The target is a pyridoxamine 5'-phosphate oxidase N-terminal domain-containing protein from Eubacteriales.

Target sequence: MMDELMELLKARPTMYLATVEGYCPRVRPVNHYMIYKGYFYLALCKDKEAYKQLLDNTNLELCVALGEESFLRIQGTVNFDRSPETYAAVYEAMPDLKEAYKADSGKHLALIYLDHISAVLFDRQDEGKVLAKF

Starting minibinder sequence: GIRLDFSGIKSPEARALALEILAIVILPSLPPEKRPELEAKLREEAKKLPPEERERFEAVMAAVKKAQ

Predicted starting complex, target first:
Amino acid sequence: MMDELMELLKARPTMYLATVEGYCPRVRPVNHYMIYKGYFYLALCKDKEAYKQLLDNTNLELCVALGEESFLRIQGTVNFDRSPETYAAVYEAMPDLKEAYKADSGKHLALIYLDHISAVLFDRQDEGKVLAKF
Amino acid sequence: GIRLDFSGIKSPEARALALEILAIVILPSLPPEKRPELEAKLREEAKKLPPEERERFEAVMAAVKKAQ
């Protein structure tokens, strides 16, 4: 389902995930995201700093460039989904993720979805110009 | 209300990408009661796209709604 949706996109933009570590911002690219049962999900590695930071502070921001003409910033909070049903759906939709997180990999997958969002779409060419707010 | 101002986005491809990403990320992340307004605004803007880009947007929107 999610792979099919992402296959429909002509351009697959990288999203950058900002988290908080104490009072410091941290940021990294995220490549595994999907829609499942009406929510936007991100897949993260439990063994990486982003997951630990989100456990301590559920506030995040996503930034995604939409070509050369706009970018979207999304602020929100995360909910953690530990349901075996969701893991099964994610692995079916993203087989590369299933291979990466197989039992002998030493890696552990976390699934999160966004809630309580606030987002702004900005013009990239006209600094500060807001194209939409949500 | 939701306002979309795409007048500064020149490329039909760039407009389509923005609309598609809003549908994929923002639409499902909004409270259910706010989703119909955004969906309507996205479709209104999509009608301004050339046929190829409009067809792709409609396929994306159909997939997003099916996932809900």

All structures, and all verdicts on whether a substitution strengthens, weakens or maintains binding, come from computation rather than measurement.

## Design 1

Predicted affinity after S7→W/P28→L stands far below that of the baseline, the best design so far, which here is the starting binder. Binder loop residue S7 grazes target K129, while P28, in the first helix, rests against target I35. The variant cannot be placed reliably on the target, so contacts do not reveal which substitution is responsible.

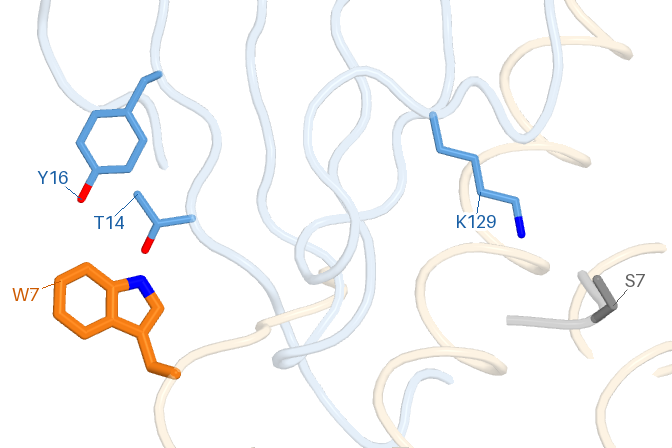
S7→W, with the variant laid onto the earlier design's pose near target T14, Y16 and K129 (old side chain gray, new orange, target residues blue). These views use one predicted model apiece and draw its polar contacts as dashes; the text counts only contacts that most of the models share.

## Design 2

K10→Y/L17→E/P28→V is predicted to render the binder much less potent at binding the target. In the baseline, binder K10 makes a backbone hydrogen bond to target E69, and binder L17 lies against target L66. No dependable complex emerges for the variant. A charge beside L66 is plausibly costly, but the loss of P28 could also contribute.

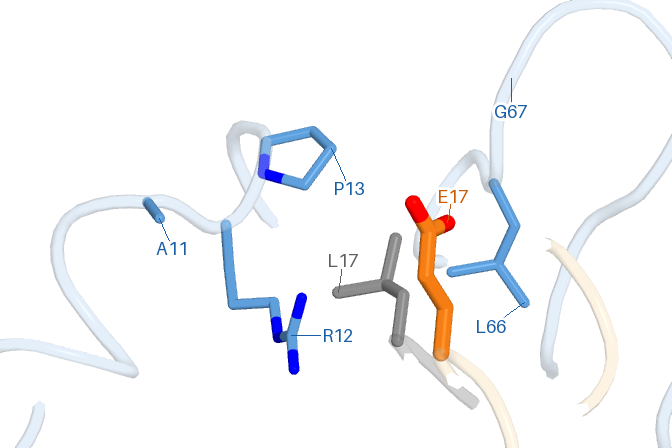
L17→E near target P13, L66 and G67.

## Design 3

Swapping in L4→I/G8→P is expected to give a stronger binder, and both substitutions enter the baseline. In the binder's N-terminal loop, I4 keeps leucine's contact with target F134 and adds A132. Where G8 only skims the surface, P8 settles against target D123 and L131.

Binder D5 gains a salt bridge to target K129 and binder L17 reaches target P13, although binder F6, K10 and I26 lose contacts with target L121, E69 and I117, respectively. Proline may stiffen the loop against the target's C-terminal strand, but its effect is not separated from that of I4.

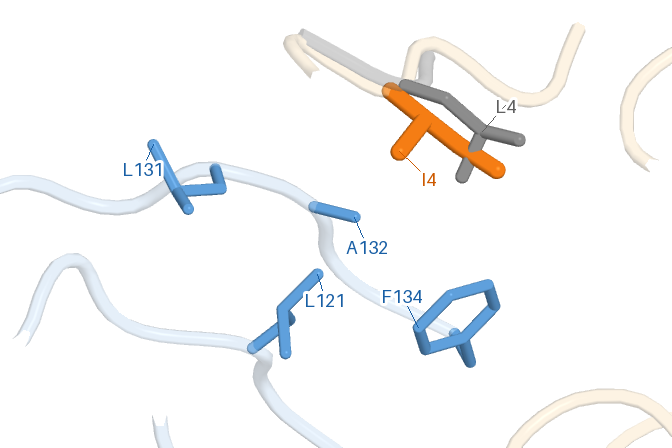
L4→I among target L121, L131, A132 and F134.

## Design 4

Computed affinity after K10→E/P28→R/A63→V falls far short of the baseline's. Binder K10 lies at the fringe of target E69, P28 meets target I35, and A63, in the third helix, meets target L5. The variant has no trustworthy bound arrangement. Charge repulsion near E69, a charge beside I35 and crowding at L5 are all possible causes.

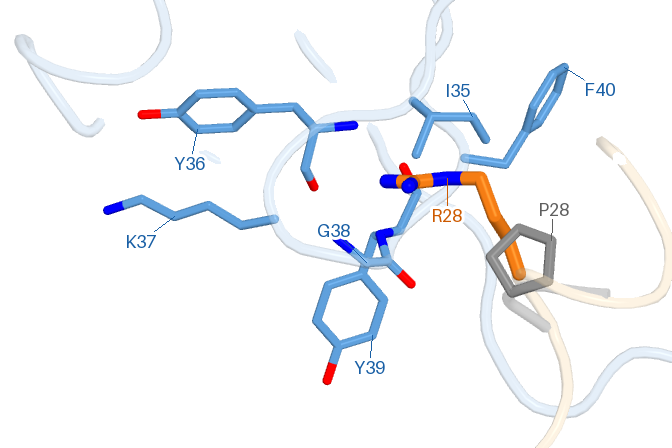
P28→R, with the variant laid onto the earlier design's pose near target I35, K37, G38 and F40.

## Design 5

I4→F/L17→E/L38→I makes the binder less potent in the prediction. Binder F4 still meets target A132 and F134, and I38, in the second helix, still meets F134. E17, however, gives up leucine's contacts with target P13 and L66.

The binder shifts: its I2 leaves target F134 for V130 and K133, and its F6 regains target L121, while its D5 and A18 stop packing against target L131 and L66, respectively. A carboxylate probably suits the nonpolar P13/L66 patch poorly, though the other substitutions may share the blame.

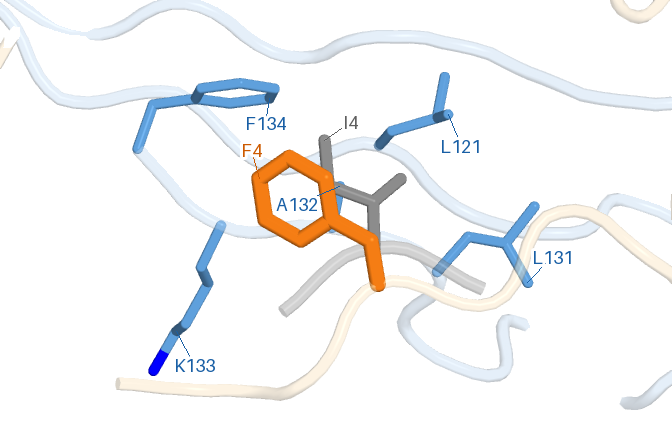
I4→F beside target L131, A132 and F134.

## Design 6

Swapping in P8→L/I24→K/P28→S is predicted to leave a far weaker binder, with no well-defined complex. The original residues all make packing contacts: binder P8 with target D123 and L131, I24 with target I35 and F40, and P28 with target I35. Lysine may be ill suited to the hydrophobic I35/F40 surface. Every design so far that lacks P28 has fared this badly, although each also carries other substitutions.

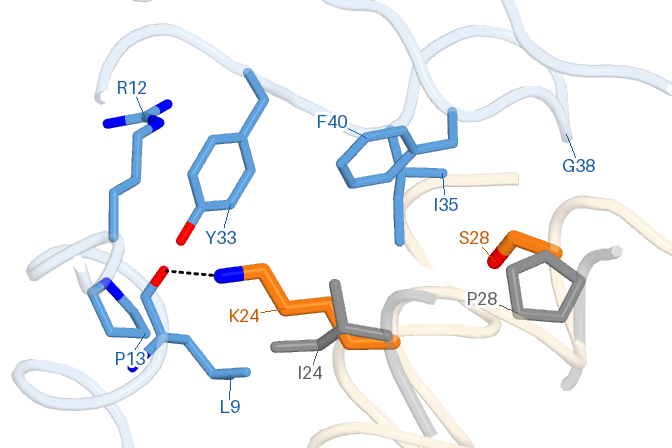
I24→K/P28→S near target Y33, I35 and F40.

## Design 7

Modelled affinity after I9→Y/S11→N/A14→R lies well below that of the baseline. Binder Y9 hydrogen-bonds to target S70 and the backbone of L66, but abandons isoleucine's contact with target L131. Binder N11 lacks the backbone hydrogen bond that S11 makes to target E69, while R14, at the start of the first helix, forms a salt bridge with E69.

Binder P8 and L17 also lose target D123 and L66, respectively. The new polar interactions seem not to compensate for the lost packing.

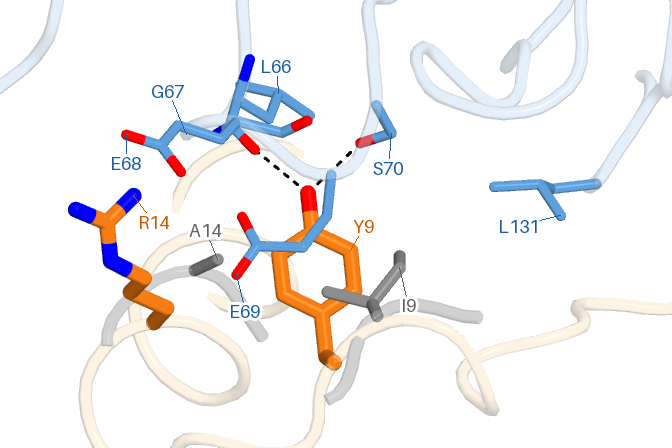
I9→Y/A14→R around target L66, E69, S70 and L131.

## Design 8

L17→F/E20→Q/V25→T is expected to lower the binder's potency. Binder F17 retains target P13 and L66 and adds A11. Q20 brushes target L9, where E20 has no lasting contact, and T25 occupies valine's place against target F40 and I74. Lost contacts do not explain the decline. Threonine's hydroxyl may be unwelcome in hydrophobic surroundings, or phenylalanine may fit less well.

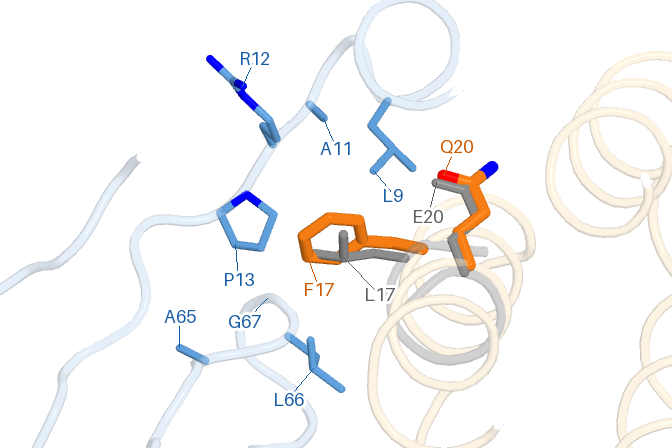
L17→F/E20→Q near target L9, A11, P13 and L66.

## Design 9

Swapping in I24→Y yields a stronger predicted binder, which becomes the baseline. In the binder's first helix, isoleucine meets target I35 and F40, whereas tyrosine spreads across L8, Y33, M34 and I35. Binder V25 loses target I74, and binder A67 loses its packing against target I35 and its backbone hydrogen bond to G38. Wider coverage of the target's helix and neighboring strand appears to outweigh these losses.

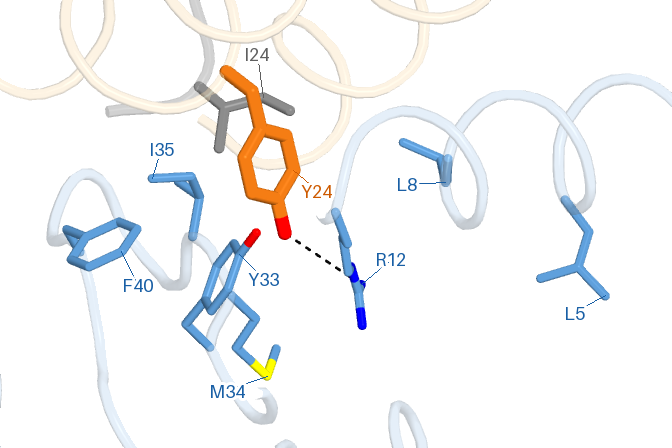
I24→Y among target L8, Y33, M34 and I35.

## Design 10

Predicted affinity after Y24→F drops below the baseline's. Binder F24 keeps target Y33, M34 and I35 and exchanges L8 for L9, while binder A63 gains target L5. Packing is thus largely preserved. Because only the hydroxyl is removed, the result suggests that this group contributes, perhaps through hydrogen bonding.

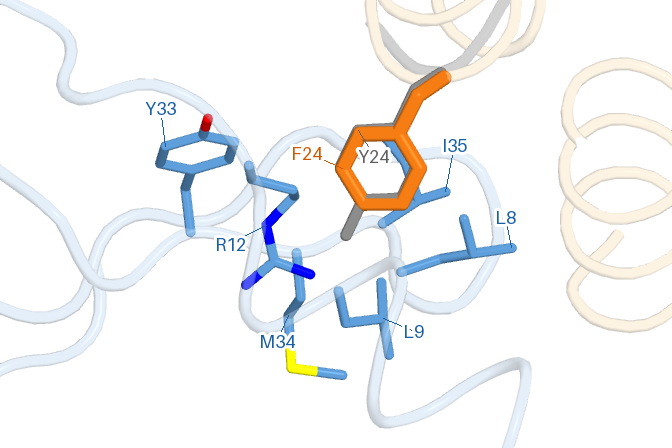
Y24→F among target L9, Y33, M34 and I35.

## Design 11

I21→L renders the binder far less potent, according to the prediction. This first-helix residue contacts target P13 and L66 both before and after, and binder V25 even recovers target I74. The contacts do not account for so large a decline. Leucine branches farther from the backbone than isoleucine, so shape may matter here.

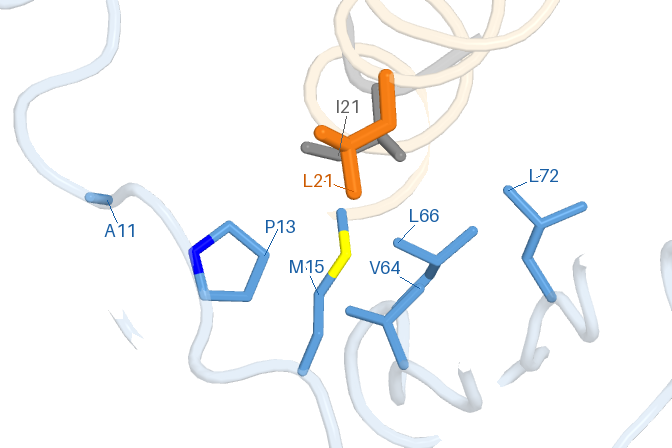
I21→L near target P13, M15, L66 and L72.

## Design 12

Swapping in R3→D/S11→N/A14→W is expected to strengthen binding, and all three substitutions are carried forward. Binder position 3 remains at the margin of target L131 and A132. Binder N11 makes a backbone hydrogen bond to target E69, which S11 only skims in the baseline. W14 lies across target loop residues G67, E68 and E69, a surface alanine scarcely reaches.

Binder Y24 adds target L5 and L9 and binder A63 gains L5, while binder I9 loses target E69. Tryptophan's broad ring is a plausible source of the gain, but it is not tested alone. N11 also occurs in design 7, so the value of that substitution remains uncertain.

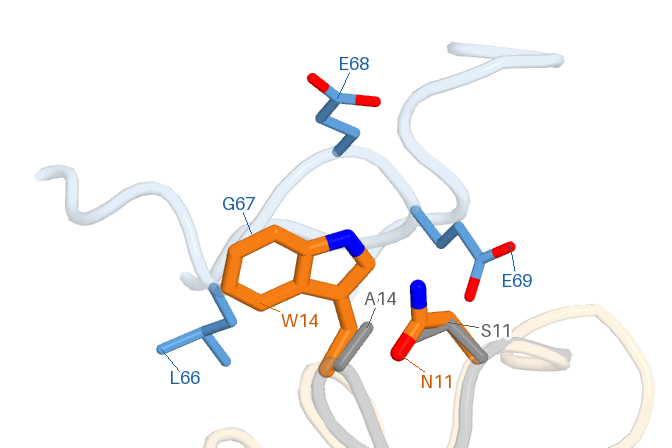
A14→W/S11→N beside target G67, E68 and E69.

## Design 13

Computed affinity after I21→V is about level with that of the baseline, which is retained. Binder V21 preserves the contacts with target P13 and L66. Binder A67 gains packing against target I35 and a backbone hydrogen bond to K37, while binder A63 loses target L5. Valine shares isoleucine's β-branch and leucine does not, which suggests that branching matters more than size at this site.

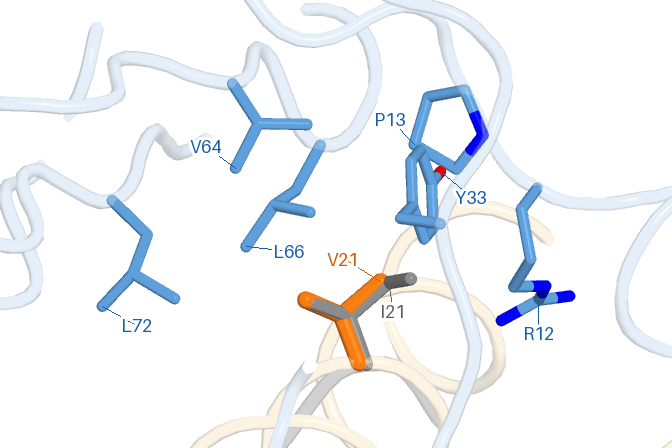
I21→V near target P13, L66 and L72.

## Design 14

I2→Y is predicted to make the binder less potent. Near the binder's N terminus, tyrosine meets target F134 just as isoleucine does. Binder A67 gains target I35, but binder D5 no longer packs against target L131. The larger ring finds no additional partner and may unsettle the adjoining loop.

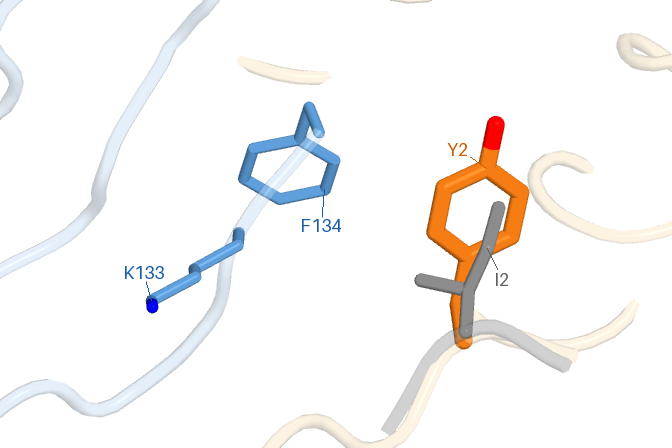
I2→Y beside target K133 and F134.

## Design 15

Swapping in I2→V/A67→L leaves a weaker binder in the prediction. Binder V2 keeps target F134. Near the binder's C terminus, A67 only grazes target K37 and G38, whereas L67 engages target M2 and L5. Binder D5 again loses its packing against target L131. That loss accompanies both replacements of I2, hinting that isoleucine helps seat the loop, although a cost from L67 cannot be excluded.

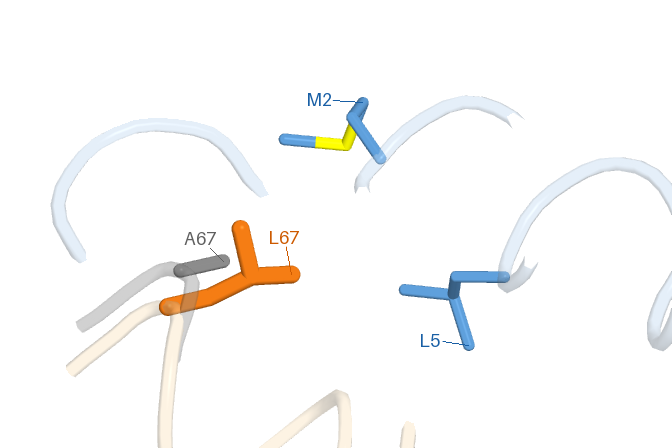
A67→L beside target M2 and L5.

## Design 16

I21→V/E53→Q/R56→K is expected to leave potency essentially unchanged, and the baseline is kept. Binder V21 again meets target P13 and L66. In the binder's third helix, position 53 makes no persistent target contact and position 56 only brushes target L8, before and after. The outcome agrees with design 13 and with a peripheral role for these two helix positions.

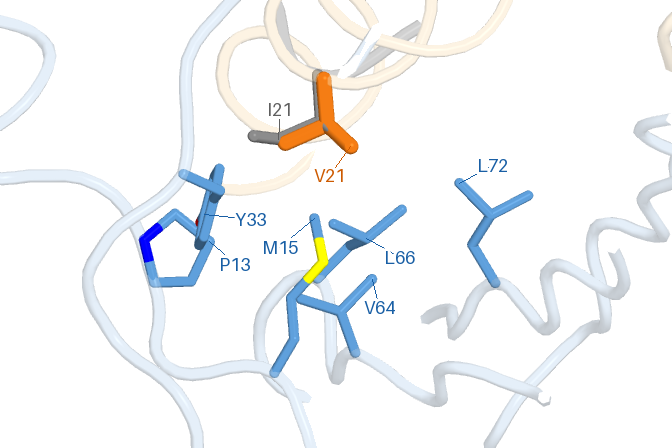
I21→V among target P13, M15, L66 and L72.

## Final design and target preferences

Design 12 is the best overall. It carries R3→D/L4→I/G8→P/S11→N/A14→W/I24→Y and is predicted to bind far more strongly than the starting binder, through a confidently modelled interface.

Final sequence: GIDIDFSPIKNPEWRALALEILAYVILPSLPPEKRPELEAKLREEAKKLPPEERERFEAVMAAVKKAQ

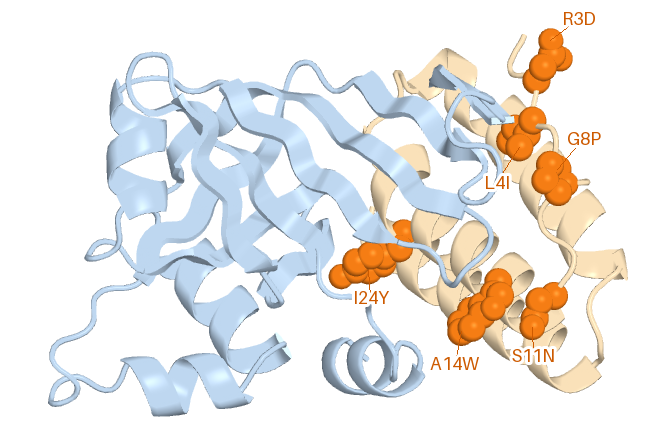
The whole final complex, with the target pale blue, the binder pale orange and side chains that differ from the start as orange spheres.

The predictions favor a largely hydrophobic first helix. Binder position 24 is best served by tyrosine, which covers target L5, L9, Y33, M34 and I35 and hydrogen-bonds to the I35 backbone, a possible reason for its advantage over phenylalanine. The target's P13/L66 patch is matched by leucine at binder position 17 and β-branched isoleucine or valine at 21. Binder L22, V25 and I26 together cover target F40, L72, I74 and F134, with binder P28 against target I35.

Along the target's C-terminal strand, the favored binder has isoleucines at 2 and 4 against F134, and P8 and I9 against L131. Binder D5 pairs with the backbone of target L131 and the charge of K129. At the target's G67–E69 loop, the favored combination is a broad ring at binder position 14 and backbone hydrogen bonds from positions 10 and 11.

The predictions argue directly against leucine at binder position 21, phenylalanine at 24 and tyrosine at 2. More tentatively, because these substitutions occur only in combination, they discourage replacing P28, enlarging I9, and placing charged or polar side chains at 17 and 25 or lysine at 24. Added contacts alone do not ensure better predicted binding.